Side-chain requirements of a nanobody directed at a Lentzea Roadblock/LAMTOR2 protein

The target is a Roadblock/LAMTOR2 domain-containing protein from Lentzea: MSTQAAQNSGALPLRRRGSTTPVAAPAMARQAAGTNARKMTEALQEIHGSIDTISINGVLIATRDGLVLCGVTRDVEDDGVAAMAAASAGLASQFTSQARIGLPKAVFFEGDSGQVGVFGVDEDTLMVVLGKRDTTMGMFNVVAKQALTLLQNVLARD

The starting binder is a nanobody (VHH): QVQLQESGGGVVGPGGSLRLACAFSGRNVRILIMAWFRQTPGEERDFVAAINWRYGIPSYGDFVEGRFTITRDNAKNTVNLQMNFLKPEDTADYYCAALVKLRSGESKTYWGQGTQVTVSS

Here is the predicted structure of the unmutated complex.
Amino acid sequence: MSTQAAQNSGALPLRRRGSTTPVAAPAMARQAAGTNARKMTEALQEIHGSIDTISINGVLIATRDGLVLCGVTRDVEDDGVAAMAAASAGLASQFTSQARIGLPKAVFFEGDSGQVGVFGVDEDTLMVVLGKRDTTMGMFNVVAKQALTLLQNVLARD
Amino acid sequence: QVQLQESGGGVVGPGGSLRLACAFSGRNVRILIMAWFRQTPGEERDFVAAINWRYGIPSYGDFVEGRFTITRDNAKNTVNLQMNFLKPEDTADYYCAALVKLRSGESKTYWGQGTQVTVSS
């Protein structure tokens, strides 16, 4: 009666130990991260210089599979946040499809002590912005939109 | 000690133009973002436009549709909102906001008192 997946509600089969083929993704992600890491480090520097990531609880850049690429965060576990961001982005795609409202633009979480915003940067990449309690949702969205624009500008450079 | 002073609101016919200005004053703070929001009675404030102070990069709310332009004047610590092709739906109180970094290292949002824009035939 119990569905026992060490993973997910999709009742996906457990990944067998020793049968996981090493995907080229780690080497490919490192190679892409090497080039993108320089650009993403540059983007974080520009974001910090203009918006100050300390003024919010942080900015995290991750793959849609939940792999942290880079970030500046405070008092959070980056890997856990990236995993949750990837999961929420996947859910948002299903939800907006089911509701017939097109592709998702963003996912927002508002807690009693802050906010989280998850934004698509491109097909493979998410940006996560962590806000503080005393920031209104409107201003949080402005900060996040500015950060996203800066990241996209840097990624578009040669 | 931080103050925001809006000006430029008024009454205009449909299709008309207005230019709002917001002057920032304050010592020992650094402006990060200046922004405009608008509010109609009984509703939450809507984002209109923002400008990143360091790089001058603008952002706009979706309803703006290219009709408004935000600019800054660093020497005067002011932002301007040029509003063209105004519609009755643009009638609202327009508020200037500034996100600043304080000497303490914290950031804080300050709001102006607002200026009324009325678009009527």
């Amino acid at each position: 009666m119990s569905t026992q997946a060490a993973q997910n509600s999709g009742a996906l089969p457990l990944r067998r130990r020793g049968s996981t083929t090493p995907v080229a993704a780690p080497a490919m992600a490192r190679q892409a991260a090497g080039t993108n890491a320089r650009k993403m480090t540059e983007a974080l520097q520009e974001i910090h210089g203009s918006i100050d990531t300390i003024s919010i609880n942080g900015v995290l850049i991750a793959t849609r599979d939940g792999l942290v690429l880079c970030g500046v965060t405070r008092d959070v576990e980056d890997d856990g946040v990236a995993a949750m961001a990837a999961a929420s982005a996947g859910l948002a795609s299903q939800f907006t499809s089911q509701a017939r409202i097109g592709l998702p633009k963003a996912v927002f979480f508002e807690g009693d002590s802050g906010q989280v915003g998850v934004f698509g940067v491109d097909e493979d990449t998410l940006m996560v912005v962590l806000g503080k309690r005393d920031t209104t949702m409107g201003m949080f969205n402005v900060v996040a939109k500015q950060a996203l624009t800066l990241l996209q500008n840097v990624l578009a450079r040669d | 000690q931080v103050q925001l002073q809006e000006s430029g609101g008024g009454v205009v016919g449909p299709g008309g133009s207005l230019r709002l200005a917001c002057a920032f004053s304050g010592r020992n703070v650094r402006i990060l973002i200046m922004a405009w929001f608008r509010q109609t009675p009984g509703e939450e404030r809507d984002f209109v436009a923002a400008i990143n102070w360091r790089y001058g990069i603008p952002s706009y709310g979706d309803f703006v549709e290219g009709r408004f332009t935000i600019t800054r004047d660093n020497a005067k610590n002011t932002v301007n909102l040029q509003m063209n092709f105004l519609k009755p739906e643009d009638t609202a109180d327009y508020y200037c906001a500034a996100l600043v970094k304080l000497r303490s290292g914290e950031s804080k949002t300050y709001w102006g008192q607002g200026t009324q824009v009325t678009v009527s035939s």

Residues are numbered sequentially along each chain, not by an antibody scheme. All structures and binding effects are computed rather than measured.

The site is largely helical. One target helix presents hydrophobic Met139, Val142 and Val143 beside polar Lys145 and Gln146, and the binder covers this stretch with Ile33, Phe37, Phe47, Ile57 and Ser59. A second target segment, around Ser50 and Asp52, meets the binder's CDR loops. The starting design is the first reference, and any mutant that improves on the reference replaces it.

1. A50P, in CDR2, is predicted to strengthen binding. Alanine only grazes target Val142 and Gln146, whereas proline packs against both, suggesting that its ring fills spare room beside the helix. Binder Phe47, Asn52 and Ser59 gain contacts with target Asn141, Gln146 and Thr149, respectively, although binder Leu32 loses its packing on target Ile51. Pro50 is carried forward.

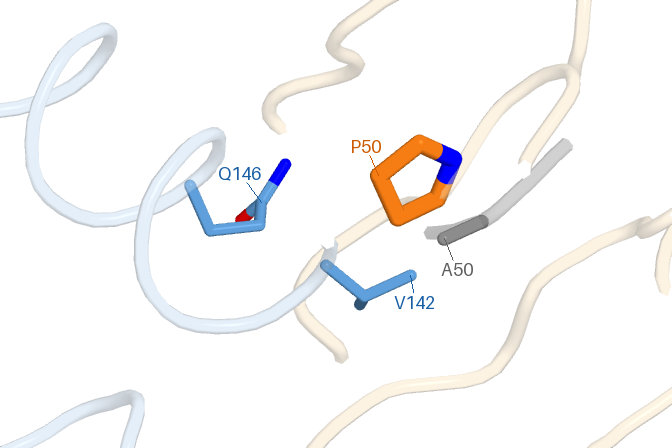
A50P beside target Val142 and Gln146, with the old side chain gray, the new one orange and target residues blue. Here and below, any dashes link polar atoms that lie close in one sampled model; the description keeps to bonds found in a majority of the models.

2. The CDR3 substitution T109D is favored by the calculation. Threonine rests against target Met139; aspartate keeps that contact and adds a hydrogen bond to Thr136 in the adjoining target loop. A carboxylate is a good acceptor for a hydroxyl group, which plausibly explains the gain. Asp109 joins the reference.

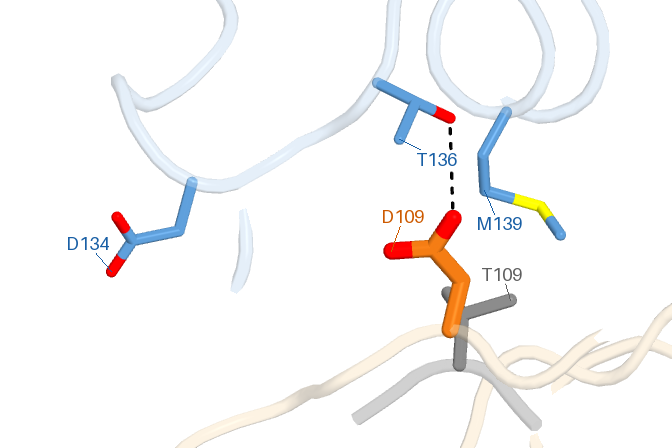
T109D with target Asp134, Thr136 and Met139.

3. S104T, also in CDR3, leaves predicted binding essentially unchanged. Neither residue holds a steady contact with the target, so the added methyl group has no evident partner. A new hydrogen bond between binder Ser107 and target Ser55 brings no clear benefit, and Ser104 stays.

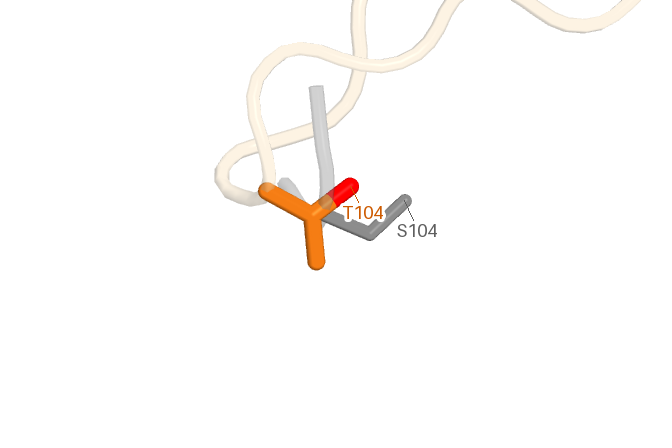
S104T, with no target residue near enough to draw.

4. The mutant P50A+R54K+Y55V+D109E is predicted to bind worse. Ala50 gives up the proline's packing, while Lys54 and Val55 only brush the region around target Ser50 that arginine and tyrosine covered. Glu109 adds a hydrogen bond to the backbone of target Thr136, apparently too little to compensate. Losing Pro50 probably contributes, given mutant 1, but the effects are not separated. The reference stands.

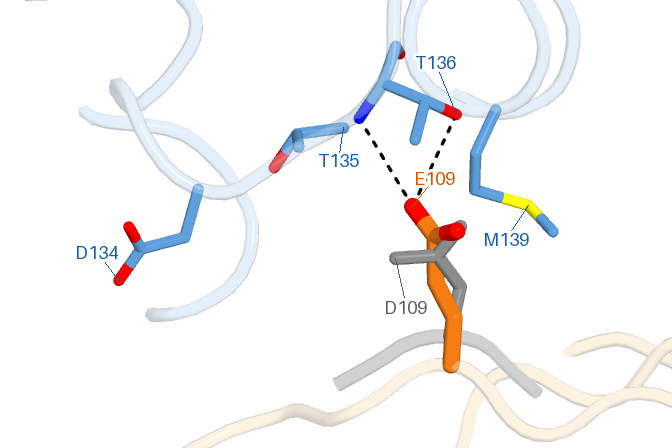
D109E with target Asp134, Thr135, Thr136 and Met139.

5. N52Y, in CDR2, is predicted to weaken binding sharply. Asparagine bridges the two target segments, lying against Ser50 and hydrogen-bonding to Gln146. The mutant cannot be placed reliably on the target, so its contacts are unknown; a likely reason is that an aromatic ring is too large for this polar junction. Asn52 is retained.

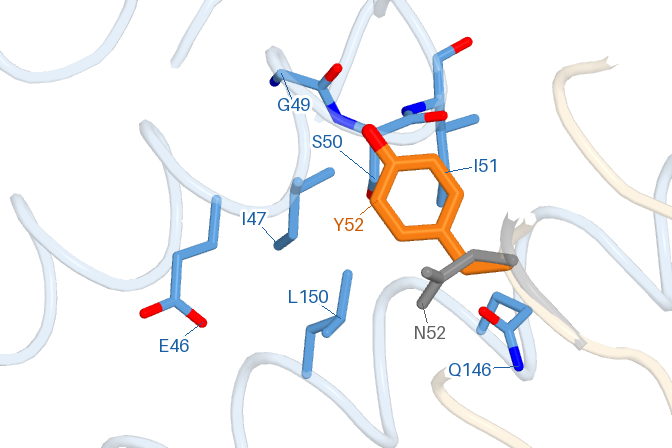
N52Y overlaid on the reference pose, near target Ser50, Ile51 and Gln146.

6. I33R, in CDR1, is strongly disfavored by the calculation. Isoleucine sits against target Val142, Val143 and Gln146, and no dependable complex emerges with arginine. A long, charged side chain would presumably be costly to bury against valines. The substitution is discarded.

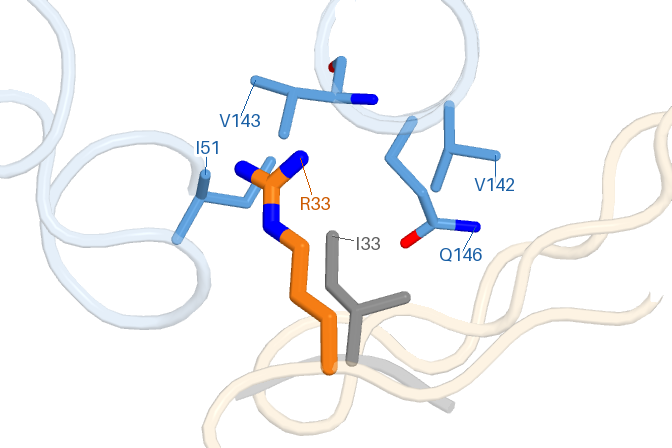
I33R overlaid on the reference pose, with target Ile51, Val142, Val143 and Gln146.

7. L32V+Y55V+P58A+D109E is predicted to bind about as well as the reference. Val55 loses the tyrosine's packing on target Glu46 and Ser50, while Val32 gains contact with target Ile54 and Glu109 again reaches the backbone of target Thr136. Binder position 58 remains peripheral. Gains and losses may cancel, and nothing is carried forward. Tolerance of Y55V and D109E here points toward P50A or R54K as the liability in mutant 4.

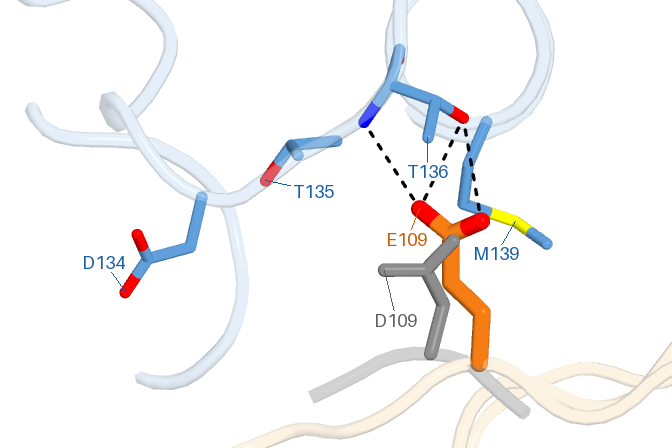
D109E beside target Asp134, Thr135, Thr136 and Met139.

8. Together, L32R+N52W+I57V+A97D are predicted to diminish binding greatly. No trustworthy binding mode is found. Tryptophan removes the Asn52 side chain that bonds to target Gln146 and is bulkier still than the tyrosine of mutant 5, while Asp97 would put a charge near target Met139. Either could be responsible, but neither is isolated, and the set is dropped.

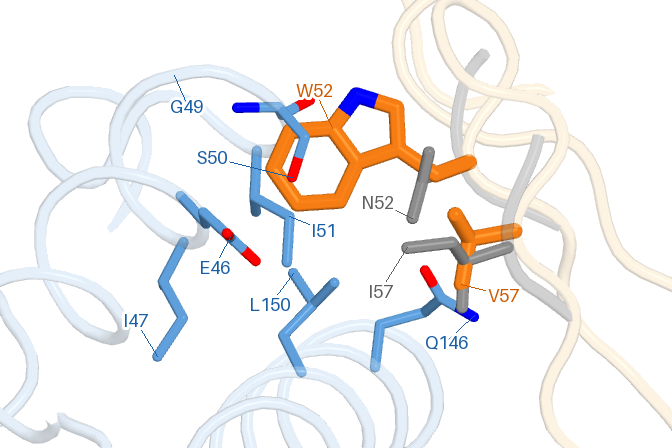
N52W+I57V overlaid on the reference pose, near target Ser50, Gln146 and Leu150.

9. With I33A, the nanobody is predicted to bind far worse. Its placement is uncertain, but a methyl group could hardly reproduce the isoleucine's packing on target Val142, Val143 and Gln146. Taken with I33R, this suggests that avoiding charge is not enough and that the position needs hydrophobic bulk. Ile33 stays.

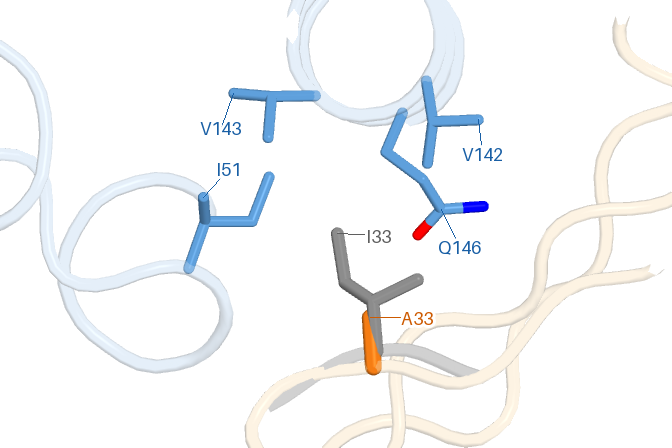
I33A overlaid on the reference pose, with target Ile51, Val142, Val143 and Gln146.

10. I51M+R54Y+L99Q+D109N is heavily disfavored by the calculation. In the reference, binder Leu99 and Asp109 both lie against target Met139, Arg54 covers target Gly49 and Ser50, and the binder's own Ile51 is marginal. Polar glutamine may suit the methionine poorly, and asparagine may bond less well to target Thr136. Without a reliable model of the mutant the cause remains open, and the reference is kept.

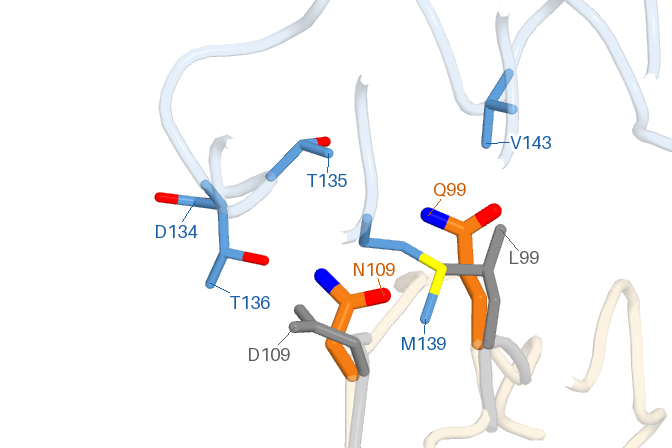
L99Q+D109N overlaid on the reference pose, near target Thr136, Met139 and Val143.

11. R54K+I57V+E106K+K108A is predicted to boost binding. In CDR2, Lys54 keeps the arginine's packing on target Ser50 but not Gly49. Val57, like isoleucine, contacts target Leu150 and makes a backbone hydrogen bond to target Gln146. CDR3 positions 106 and 108 have no lasting contact before or after. The contacts therefore do not explain the gain, and the substitutions enter the reference as a group.

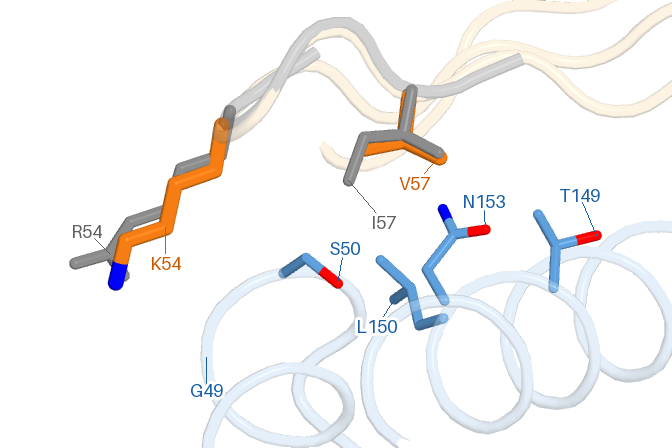
R54K+I57V near target Gly49, Ser50 and Leu150.

12. For L32Q+K54T+Y55L+A98L, binding is predicted to weaken severely. The mutant has no well-defined position on the target. It alters the binder residues resting on target Asp52, Ser50 and Glu46, and enlarges Ala98 near target Met139. Lost packing and crowding are both plausible causes, and none of the substitutions is adopted.

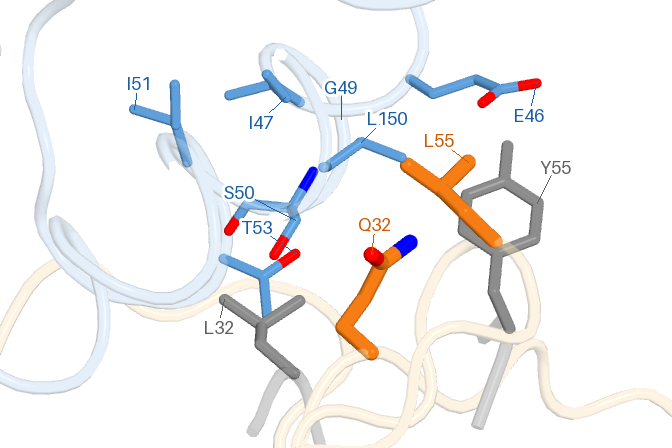
L32Q+Y55L near target Glu46, Ser50 and Ile51.

13. Y55N+P58S+S59L+A98E is predicted to bind much worse. The complex is not modelled with confidence, but leucine lacks the hydroxyl of binder Ser59, a residue that hydrogen-bonds to target Gln146 and Thr149. The mutant also removes the ring lying on target Glu46 and Ser50 and brings a charge near target Met139. Any of these may contribute, and the reference is unchanged.

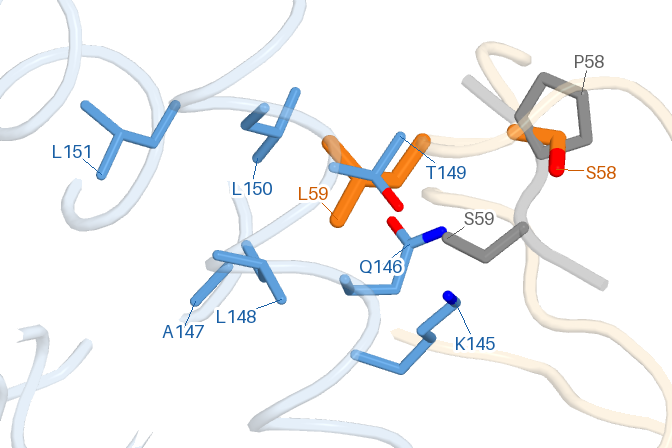
P58S+S59L overlaid on the reference pose, near target Lys145, Gln146 and Thr149.

14. L32V+P50A+Y55V+K106E is predicted to diminish binding markedly. Ala50 makes a backbone hydrogen bond to target Gln146 but loses the proline's packing, and binder Asn52 loses both its packing on target Ser50 and its backbone bond to Gln146. Val32 shifts from target Asp52 to Ile51, Val55 keeps target Ser50 but not Glu46, and position 106 remains out of contact. Since L32V and Y55V are tolerated in mutant 7, P50A is the leading suspect, although the backgrounds differ. The set is rejected.

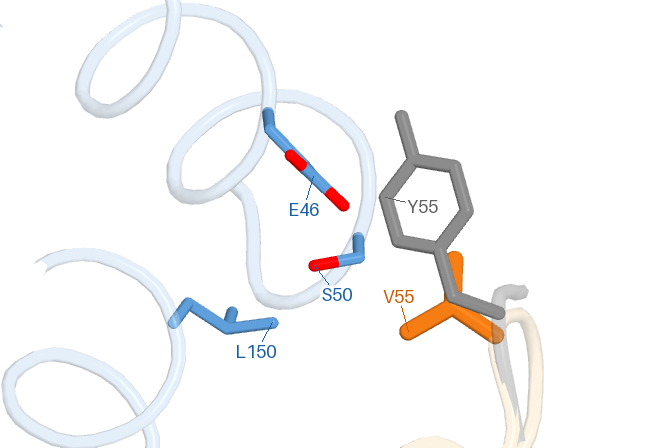
Y55V with target Glu46, Ser50 and Leu150.

15. I33V is strongly disfavored by the calculation. Valine is only one carbon smaller, yet the packing on target Val142, Val143 and Gln146 gives way to glancing contact with target Ile51 and Val142. With the arginine and alanine results, this implies a need for a close hydrophobic fit. Ile33 is kept.

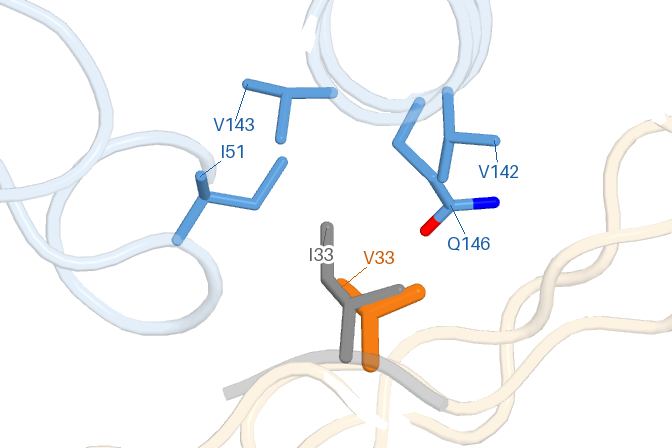
I33V with target Ile51, Val142, Val143 and Gln146.

The best design is mutant 11, which carries A50P+R54K+I57V+E106K+K108A+T109D relative to the start. It is predicted to bind far better than the starting nanobody, and its interface is modelled with confidence.

Its sequence is: QVQLQESGGGVVGPGGSLRLACAFSGRNVRILIMAWFRQTPGEERDFVAPINWKYGVPSYGDFVEGRFTITRDNAKNTVNLQMNFLKPEDTADYYCAALVKLRSGKSADYWGQGTQVTVSS

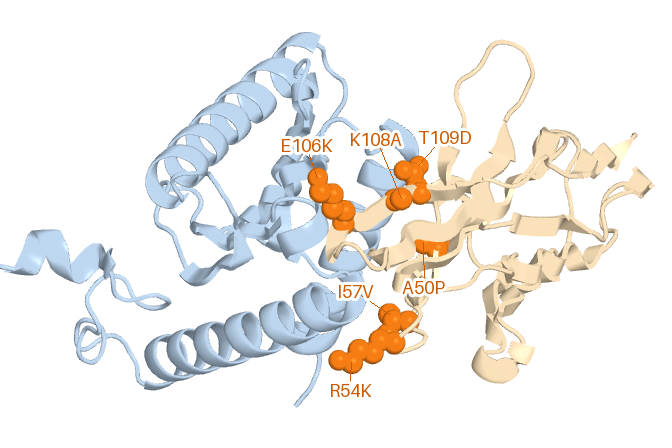
The final complex, with the target pale blue, the binder pale orange and side chains that differ from the start as orange spheres.

Against this target, the predictions favor close hydrophobic cover of the helix bearing Met139, Val142 and Val143. Binder Ile33 and Pro50 have the most direct support, with Phe37, Phe47 and Leu99 completing the modelled patch. Around it, they favor compact hydrogen-bonding side chains: Asn52 for target Gln146, Ser59 for target Gln146 and Thr149, and Asp109 for target Thr136, where glutamate may also serve. Binder Arg30 and Lys101 form salt bridges with target Asp52, as does binder Asp62 with target Lys105, although these pairs are untested by substitution. Binder position 54 accommodates arginine or lysine, and position 57 isoleucine or valine. The calculation disfavors shrinking or charging Ile33, returning Pro50 to alanine and placing an aromatic ring at position 52. Polar or bulky replacements at binder positions 97 to 99 also merit caution, though that evidence comes only from combined substitutions.